# Shaping a nanobody to an acidic patch on arginase

How does a protein grip a surface that offers carboxylates, exposed backbone and only a little hydrophobic area? That was the problem posed by this site on an Actinomycetes arginase, and the binder was a nanobody. Every structure and binding effect here came from computation, and none was measured.

Target sequence: MLINAVPQFQGALTERAPELPEGCVALAELAGHVLGVPVHHIRQTRETSPAVDGIANRAVLTGANRAAQLAALEAPGGPVLTIGGDCGVELIPIGVARYRFGPGLGVAWFDAHSDLNTAETSPSGAFHGMVLRSLLGEGDPEFAANPPVEPGRVVLAGTRAFDDAERAVVERGLVVETADVAAGLADADKVYVHLDLDVLDPAEFDGLNYPEPGGLTIERLVTMLRGLSDFEVVGAGITECVGTEVRVLAPVLEVLGELLTGKQ

Starting nanobody: QVQLVESGGGLVQAEGSLRLSCLVSGDISGYYSLGWYRQAPGKQREFVARIFRSGTIYYADSVRGRFTISKDNSKKTLYLQMGSLQPEDTAVYYCRLYSTDDYWGQGTQVTVSS

Modelled complex:
């Protein structure tokens, strides 16, 4: 396995979004040390661009940032741990996994937020709140995945903050909301694990870009991730880190490495 | 190379029972799980049941409580015990081995008459 560090911040508009590149580097350094694997730093611009069609930084997100991630995933030689940056970076590695592994790809979505907005329903215009909707093939044509992740193949884990428009998507059955993530993935051929650190309670880790009260403990998150050890995990992402004091996350990185290598 | 051979299909009356077997040959030391799928005429292949290497089991909702998946590691055999069979269970049943490379059997016909 290897690590791609993707220091994108342009998918977020939060107050701490400018700290995402430094959080990405700190977390990637820890991950490379903990897992004993190479870290590839993927070039991302420091520039911003105007909002276009309701999406902030659209040209940056669809241009060089995307091209750099695609190039890095062309022939990785094994499973990749993608470290963001904002969670908008997940569009590329999950999209590549869907293309490579077919419609049977399942996704475990560990996130306090469902990320199911479109440009029309988003309160902010920040793409990191739209990335899962885009992976399902809906929303803006330049972001909508083709092929999409299939309806019912995404299982929300620890999600607790929804807009009304996002709740409507869940009610359509495009994603699965269940307490048992592994049971929700029982029919998946292969699994991708997405982890937004805001699934954690702010008391457990304070380097959160978008903190929500009532989150998971680190111990509970590790237990839930280990519940996926029966599956073939073909990739993973960990995102939304704005802190540089990341040592407390070492157990999370260890279990992601175990899932990606099949070592238990 | 891994091969999967299903047996035990046939004609059975509604409310009847049938036991399917899948003999696995070859080196499976790296597998994740074994499973059963079925395909009714004019329908897409659908998931029935899955047993992981760990022994963890999942069922499709349509068969939960009526079907039992099991394996015998010493005989390299996967089983599906089917009870309370209905005409809607009529299909070709396929054994699958989940690994880095996917392996499928050729299928066995199950026909449930009313």
């Amino acid at each position: 396995m290897l690590i791609n560090a993707v220091p994108q911040f342009q998918g977020a508009l939060t107050e701490r979004a400018p700290e995402l590149p430094e959080g990405c580097v700190a977390l990637a350094e820890l991950a490379g040390h903990v897992l004993g694997v190479p870290v590839h730093h993927i070039r991302q611009t420091r520039e911003t661009s105007p909002a276009v069609d309701g999406i902030a930084n659209r040209a940056v997100l669809t241009g060089a940032n995307r091209a750099a991630q695609l190039a890095a995933l062309e022939a990785p030689g094994g499973p990749v741990l993608t470290i963001g940056g904002d969670c908008g970076v997940e569009l590329i590695p999950i999209g590549v996994a869907r293309y490579r592994f077919g419609p049977g790809l399942g996704v475990a979505w560990f996130d306090a937020h469902s990320d199911l907005n479109t440009a029309e329903t988003s309160p902010s215009g920040a793409f990191h709140g739209m990335v899962l909707r885009s992976l399902l093939g809906e929303g803006d044509p330049e972001f909508a995945a083709n092929p999409p992740v299939e309806p019912g193949r995404v299982v929300l884990a620890g999600t607790r903050a929804f807009d009304d428009a996002e709740r409507a998507v869940v009610e359509r059955g495009l994603v699965v909301e269940t307490a048992d993530v592994a049971a929700g993935l029982a029919d998946a051929d292969k699994v991708y694990v997405h982890l937004d650190l805001d699934v954690l309670d702010p008391a457990e880790f304070d380097g959160l870009n978008y903190p929500e009260p009532g989150g998971l403990t680190i111990e509970r998150l590790v237990t839930m991730l280990r519940g996926l050890s029966d599956f073939e995990v073909v990739g993973a992402g960990i995102t939304e880190c704005v802190g540089t004091e990341v040592r407390v996350l070492a157990p999370v990185l260890e279990v992601l490495g175990e899932l990606l290598t099949g070592k238990q | 190379q891994v091969q999967l051979v299903e047996s035990g299909g046939g004609l059975v009356q509604a409310e009847g029972s049938l036991r399917l077997s899948c003999l696995v040959s070859g080196d499976i030391s790296g597998y994740y799980s074994l499973g059963w799928y079925r395909q009714a005429p004019g329908k897409q292949r659908e998931f029935v049941a899955r047993i992981f290497r760990s022994g963890t089991i999942y069922y499709a909702d349509s068969v939960r409580g009526r079907f039992t998946i099991s394996k015998d590691n010493s005989k390299k055999t996967l089983y599906l015990q089917m009870g309370s069979l209905q005409p809607e269970d009529t299909a070709v049943y396929y054994c699958r081995l989940y690994s880095t490379d996917d392996y499928w059997g050729q299928g066995t016909q199950v026909t449930v008459s009313s």

Numbering runs sequentially along each chain, without an antibody scheme.

In the starting model, the binder's framework residues Tyr37 and Phe47 met target Asp187, while Tyr32 in CDR1 lay against target Phe231 and Glu232. CDR2 spanned the target's Ala182 to Ala188 stretch and its Asp230 loop, and CDR3 faced target Asp189.

## Tyr32 to Phe and Tyr98 to Phe

Following Tyr32 to Phe and Tyr98 to Phe, predicted affinity increased over the starting design. Binder position 32 stayed against target Phe231 and Glu232. In CDR3, Tyr98 had only grazed target Ala188 and Asp189, whereas Phe98 rested against Asp189. Shedding hydroxyls may have made the rings easier to bury, though neither substitution could be credited alone. This variant became the running best.

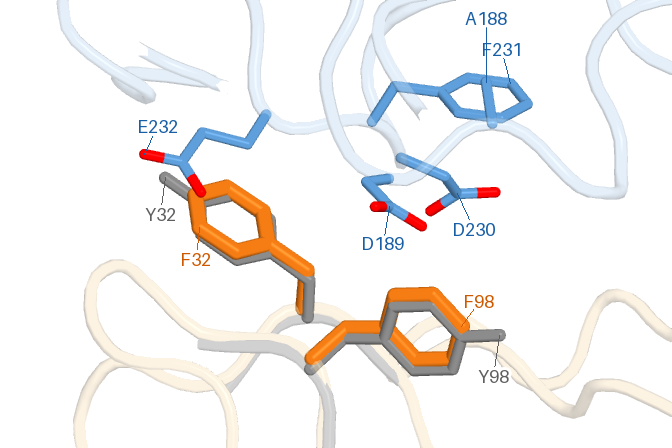
Tyr32 to Phe and Tyr98 to Phe near target Asp189, Phe231 and Glu232, with old side chains gray, new ones orange and target residues blue. Only one of the repeated predictions is pictured each time, with dashes for its possible hydrogen bonds; the text follows the consensus of the predictions, so the two can differ.

## Tyr58 to Leu and Arg96 to Ser

Tyr58 to Leu with Arg96 to Ser seemed to diminish predicted affinity sharply. The binder's Tyr58, in CDR2, had covered target Ala182, Ala183 and Ala186, and its Arg96, in CDR3, had formed a salt bridge with target Asp189. Without that ring and that charge, no reliable pose emerged. Either loss could have been responsible.

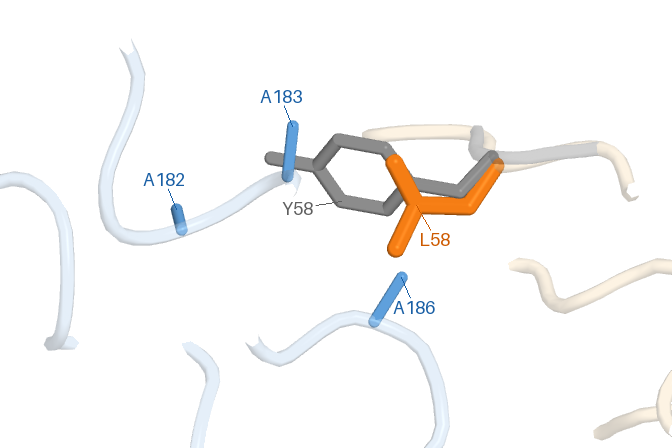
Tyr58 to Leu beside target Ala182, Ala183 and Ala186, with the variant overlaid on the earlier pose.

## Tyr58 to Lys and Phe98 to Val

With Tyr58 to Lys and Phe98 to Val, modelled binding weakened greatly, and the nanobody could not be placed with confidence. Lysine brought a charge to the target's nonpolar alanines, and valine offered less surface to target Asp189. Both were plausible costs, but this variant could not separate them.

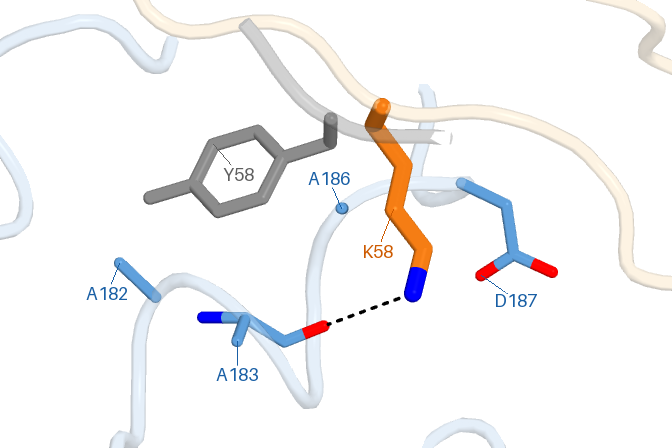
Tyr58 to Lys near target Ala182, Ala183, Ala186 and Asp187.

## Ser99 to Gly

Against the running best, computed affinity decreased after Ser99 to Gly. This CDR3 position only brushed target Lys190 and Glu232 before and after, so the contacts gave no explanation. Glycine may have loosened the loop.

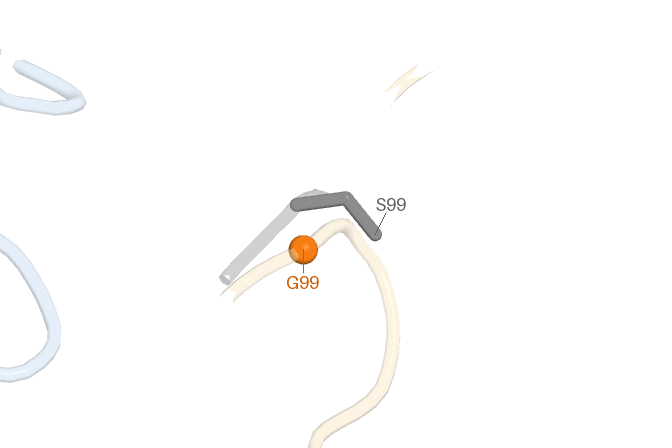
Ser99 to Gly, with no target residue close enough to be drawn.

## Phe98 to Gly

Phe98 to Gly appeared to cut predicted affinity severely. The binder lost the entire side chain that had leaned on target Asp189, and its docking became uncertain. This time the substitution stood alone, suggesting that position 98 needed bulk to fill the interface or support CDR3.

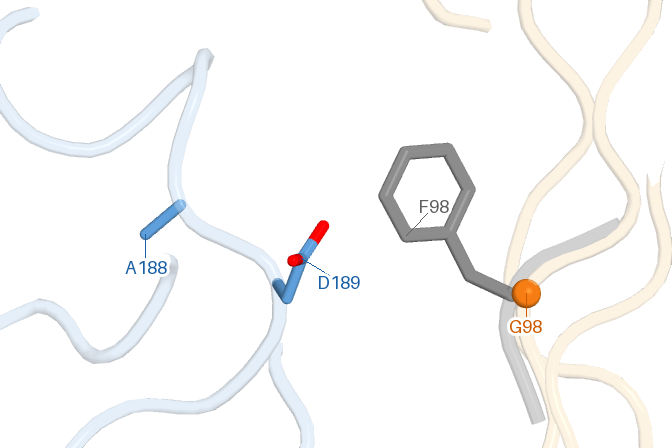
Phe98 to Gly beside target Ala188 and Asp189.

## Phe52 to Arg

With Phe52 to Arg, predicted binding fell steeply. The binder's CDR2 ring had lain against target Asp230 and Phe231, and the arginine variant found no dependable pose. A cation might look attractive beside an aspartate, but it apparently could not replace the aromatic contact.

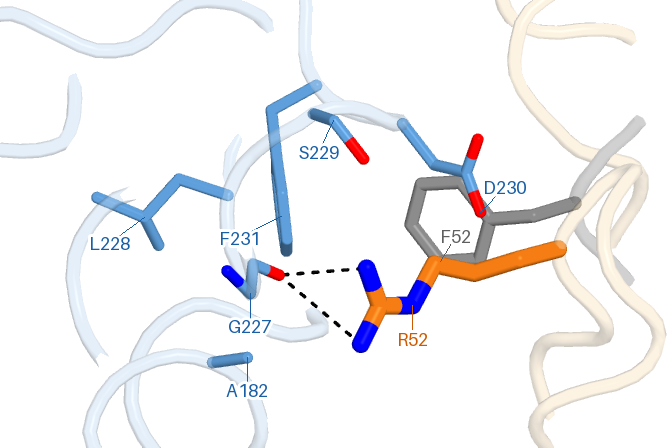
Phe52 to Arg near target Ala182, Asp230 and Phe231.

## Arg50 to Tyr and Ser54 to Asp

Expected affinity dropped far below the running best following Arg50 to Tyr and Ser54 to Asp, both in CDR2. The binder's Arg50 had hydrogen-bonded to the backbone of target Ala186 and Ala188, and its Ser54 to target Asp230. The variant had no convincing pose. Tyrosine lacks arginine's multiple donors, and aspartate would repel Asp230, so either could have done the damage.

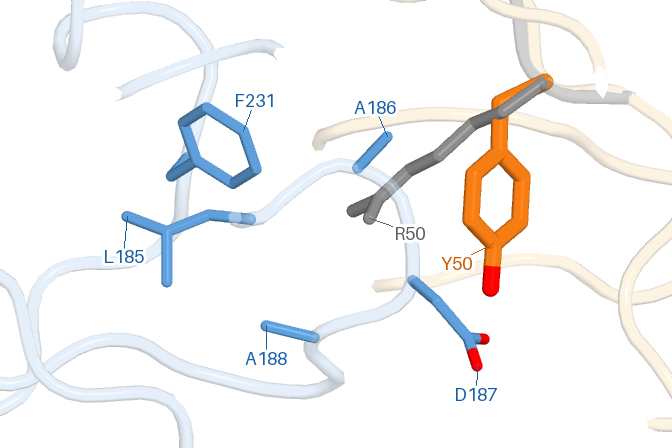
Arg50 to Tyr near target Ala186, Asp187 and Ala188, with the variant overlaid on the earlier pose.

## Arg96 to Asn

Arg96 to Asn seemed to reduce modelled affinity drastically, leaving no trustworthy complex. Short and neutral, asparagine could not recreate the salt bridge to target Asp189. The binder probably needed charge, reach or both here.

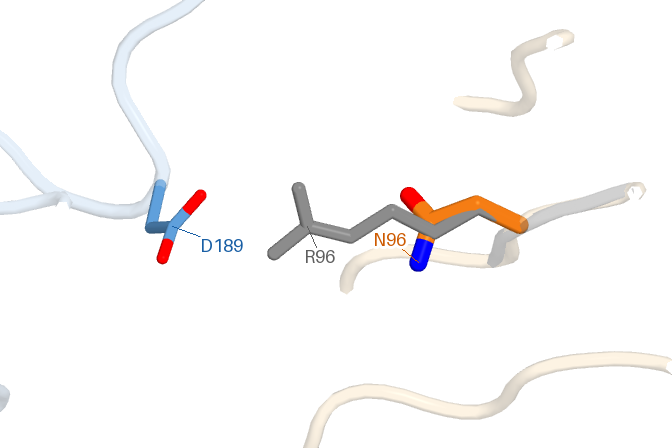
Arg96 to Asn beside target Asp189, with the variant overlaid on the earlier pose.

## Arg50 to Lys

With Arg50 to Lys, computed binding weakened markedly, and no secure pose was found. The charge had been preserved, so charge alone was evidently insufficient. Arginine's flat guanidinium group can donate hydrogen bonds across a wide span, which probably suited the backbone of target Ala186 and Ala188.

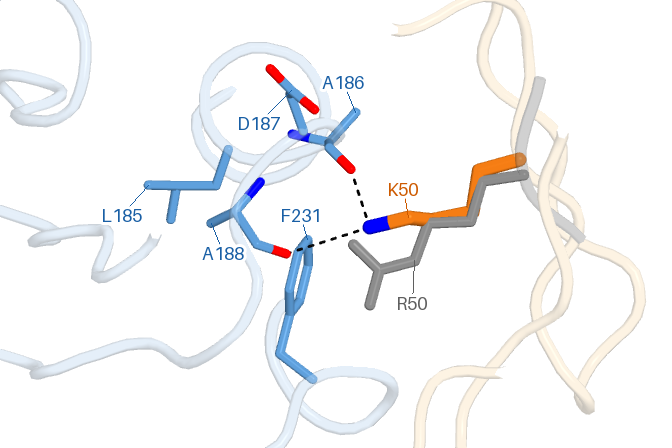
Arg50 to Lys near target Ala186, Asp187 and Ala188.

## Arg96 to Lys

Following Arg96 to Lys, predicted affinity rose above the running best. Lysine kept the salt bridge to target Asp189, and binder Tyr37 now nestled against target Asp187 as well as hydrogen-bonding to it. The slimmer cation may have allowed a closer fit. So the same exchange had opposite effects at positions 50 and 96, and Lys96 was carried forward.

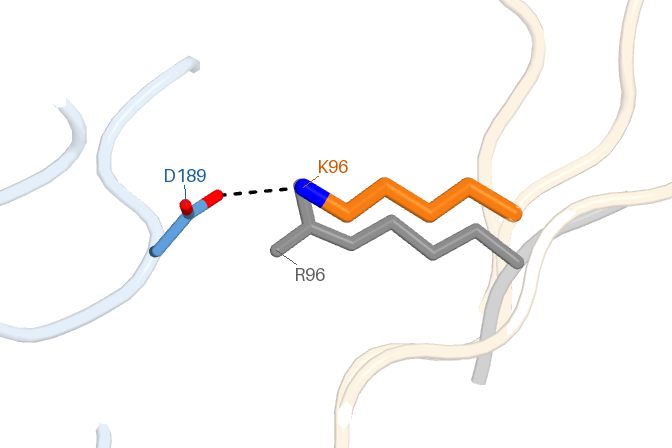
Arg96 to Lys beside target Asp189.

## Phe32 to Tyr and Phe98 to Tyr

Phe32 to Tyr with Phe98 to Tyr appeared to lower predicted affinity substantially. Binder position 32 kept target Glu232 but lost Phe231, while position 98 still lay on target Asp189. A backbone hydrogen bond from binder Thr100 to target Lys190 also vanished. The restored hydroxyls may have shifted the loops, although their separate effects remained unknown.

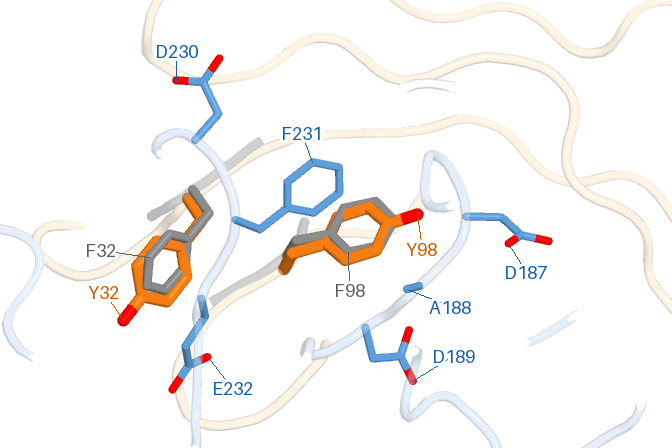
Phe32 to Tyr and Phe98 to Tyr near target Asp189, Phe231 and Glu232.

## Asp102 to Val

With Asp102 to Val, modelled binding improved. The binder's CDR3 aspartate had sat close to target Asp189, setting two negative charges side by side. Valine made contact with that same residue, presumably relieving the repulsion while adding a little packing. It joined the running best.

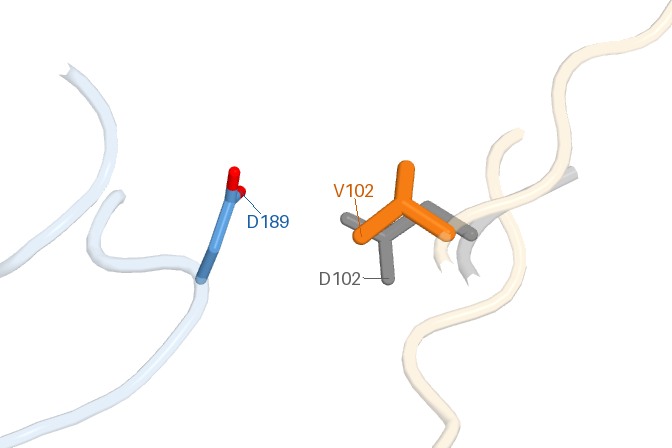
Asp102 to Val beside target Asp189.

## Phe32 to Asn

Computed affinity increased over the running best after Phe32 to Asn. The binder gave up its ring contact with target Phe231 and Glu232 and gained a hydrogen bond to the backbone of target Asp230. A small amide apparently suited this polar loop better than a ring, and Asn32 was kept.

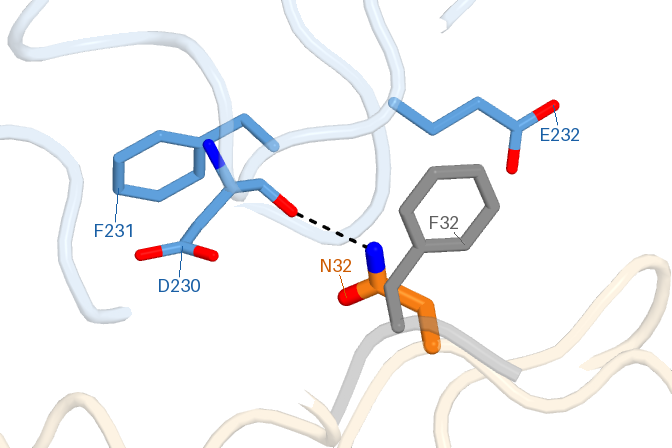
Phe32 to Asn near target Asp230, Phe231 and Glu232.

## Phe98 to Leu

Phe98 to Leu seemed to diminish predicted affinity. Leucine still touched target Asp189, but binder Ser99 and Thr100 lost their backbone hydrogen bonds to target Lys190, and binder Val102 lost contact with Asp189. The ring had probably been holding CDR3 in position, so Phe98 stayed.

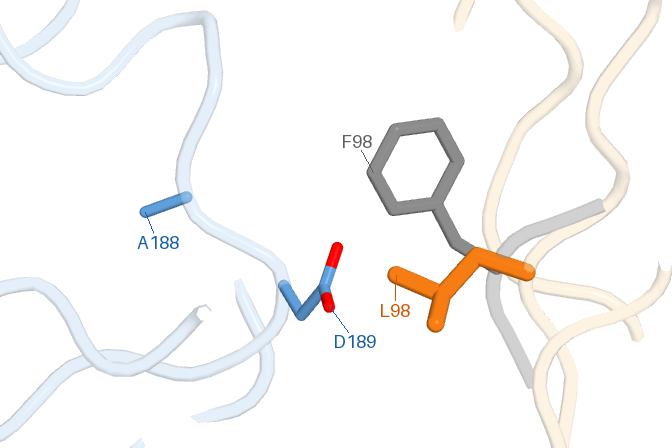
Phe98 to Leu beside target Ala188 and Asp189.

## What the target asks of a binder

The best design overall combined Tyr32 to Asn, Arg96 to Lys, Tyr98 to Phe and Asp102 to Val. It was predicted to bind far better than the start, with a confidently modelled interface.

Final nanobody: QVQLVESGGGLVQAEGSLRLSCLVSGDISGYNSLGWYRQAPGKQREFVARIFRSGTIYYADSVRGRFTISKDNSKKTLYLQMGSLQPEDTAVYYCKLFSTDVYWGQGTQVTVSS

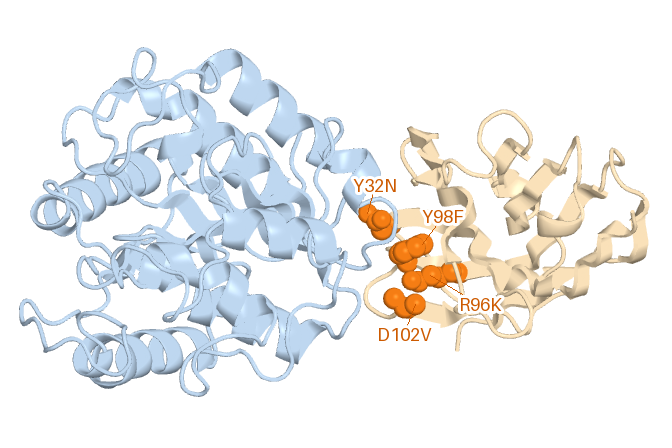
The final complex, with the target pale blue, the binder pale orange and the side chains that differ from the start as orange spheres.

Around target Asp189, the predictions favored a binder with lysine at 96 for the salt bridge, phenylalanine at 98 and neutral valine at 102. Serine at 99 was preferred to glycine, and the backbone at 99 and 100 bonded to target Lys190.

Elsewhere, they favored arginine at 50 and asparagine at 32 for the target's exposed backbone, and phenylalanine at 52 against target Phe231. Binder Tyr58 covered the alanine patch and Ser54 bonded to target Asp230, though both were changed only in paired substitutions. Binder Tyr37, Phe47 and Thr56 also made contacts but were never varied.

The predictions argued against an acid near target Asp189, a short neutral residue at binder position 96, a smaller side chain at 98, lysine at 50 and arginine at 52. Even on this acidic surface, a positive charge seemed to help only where its shape fitted.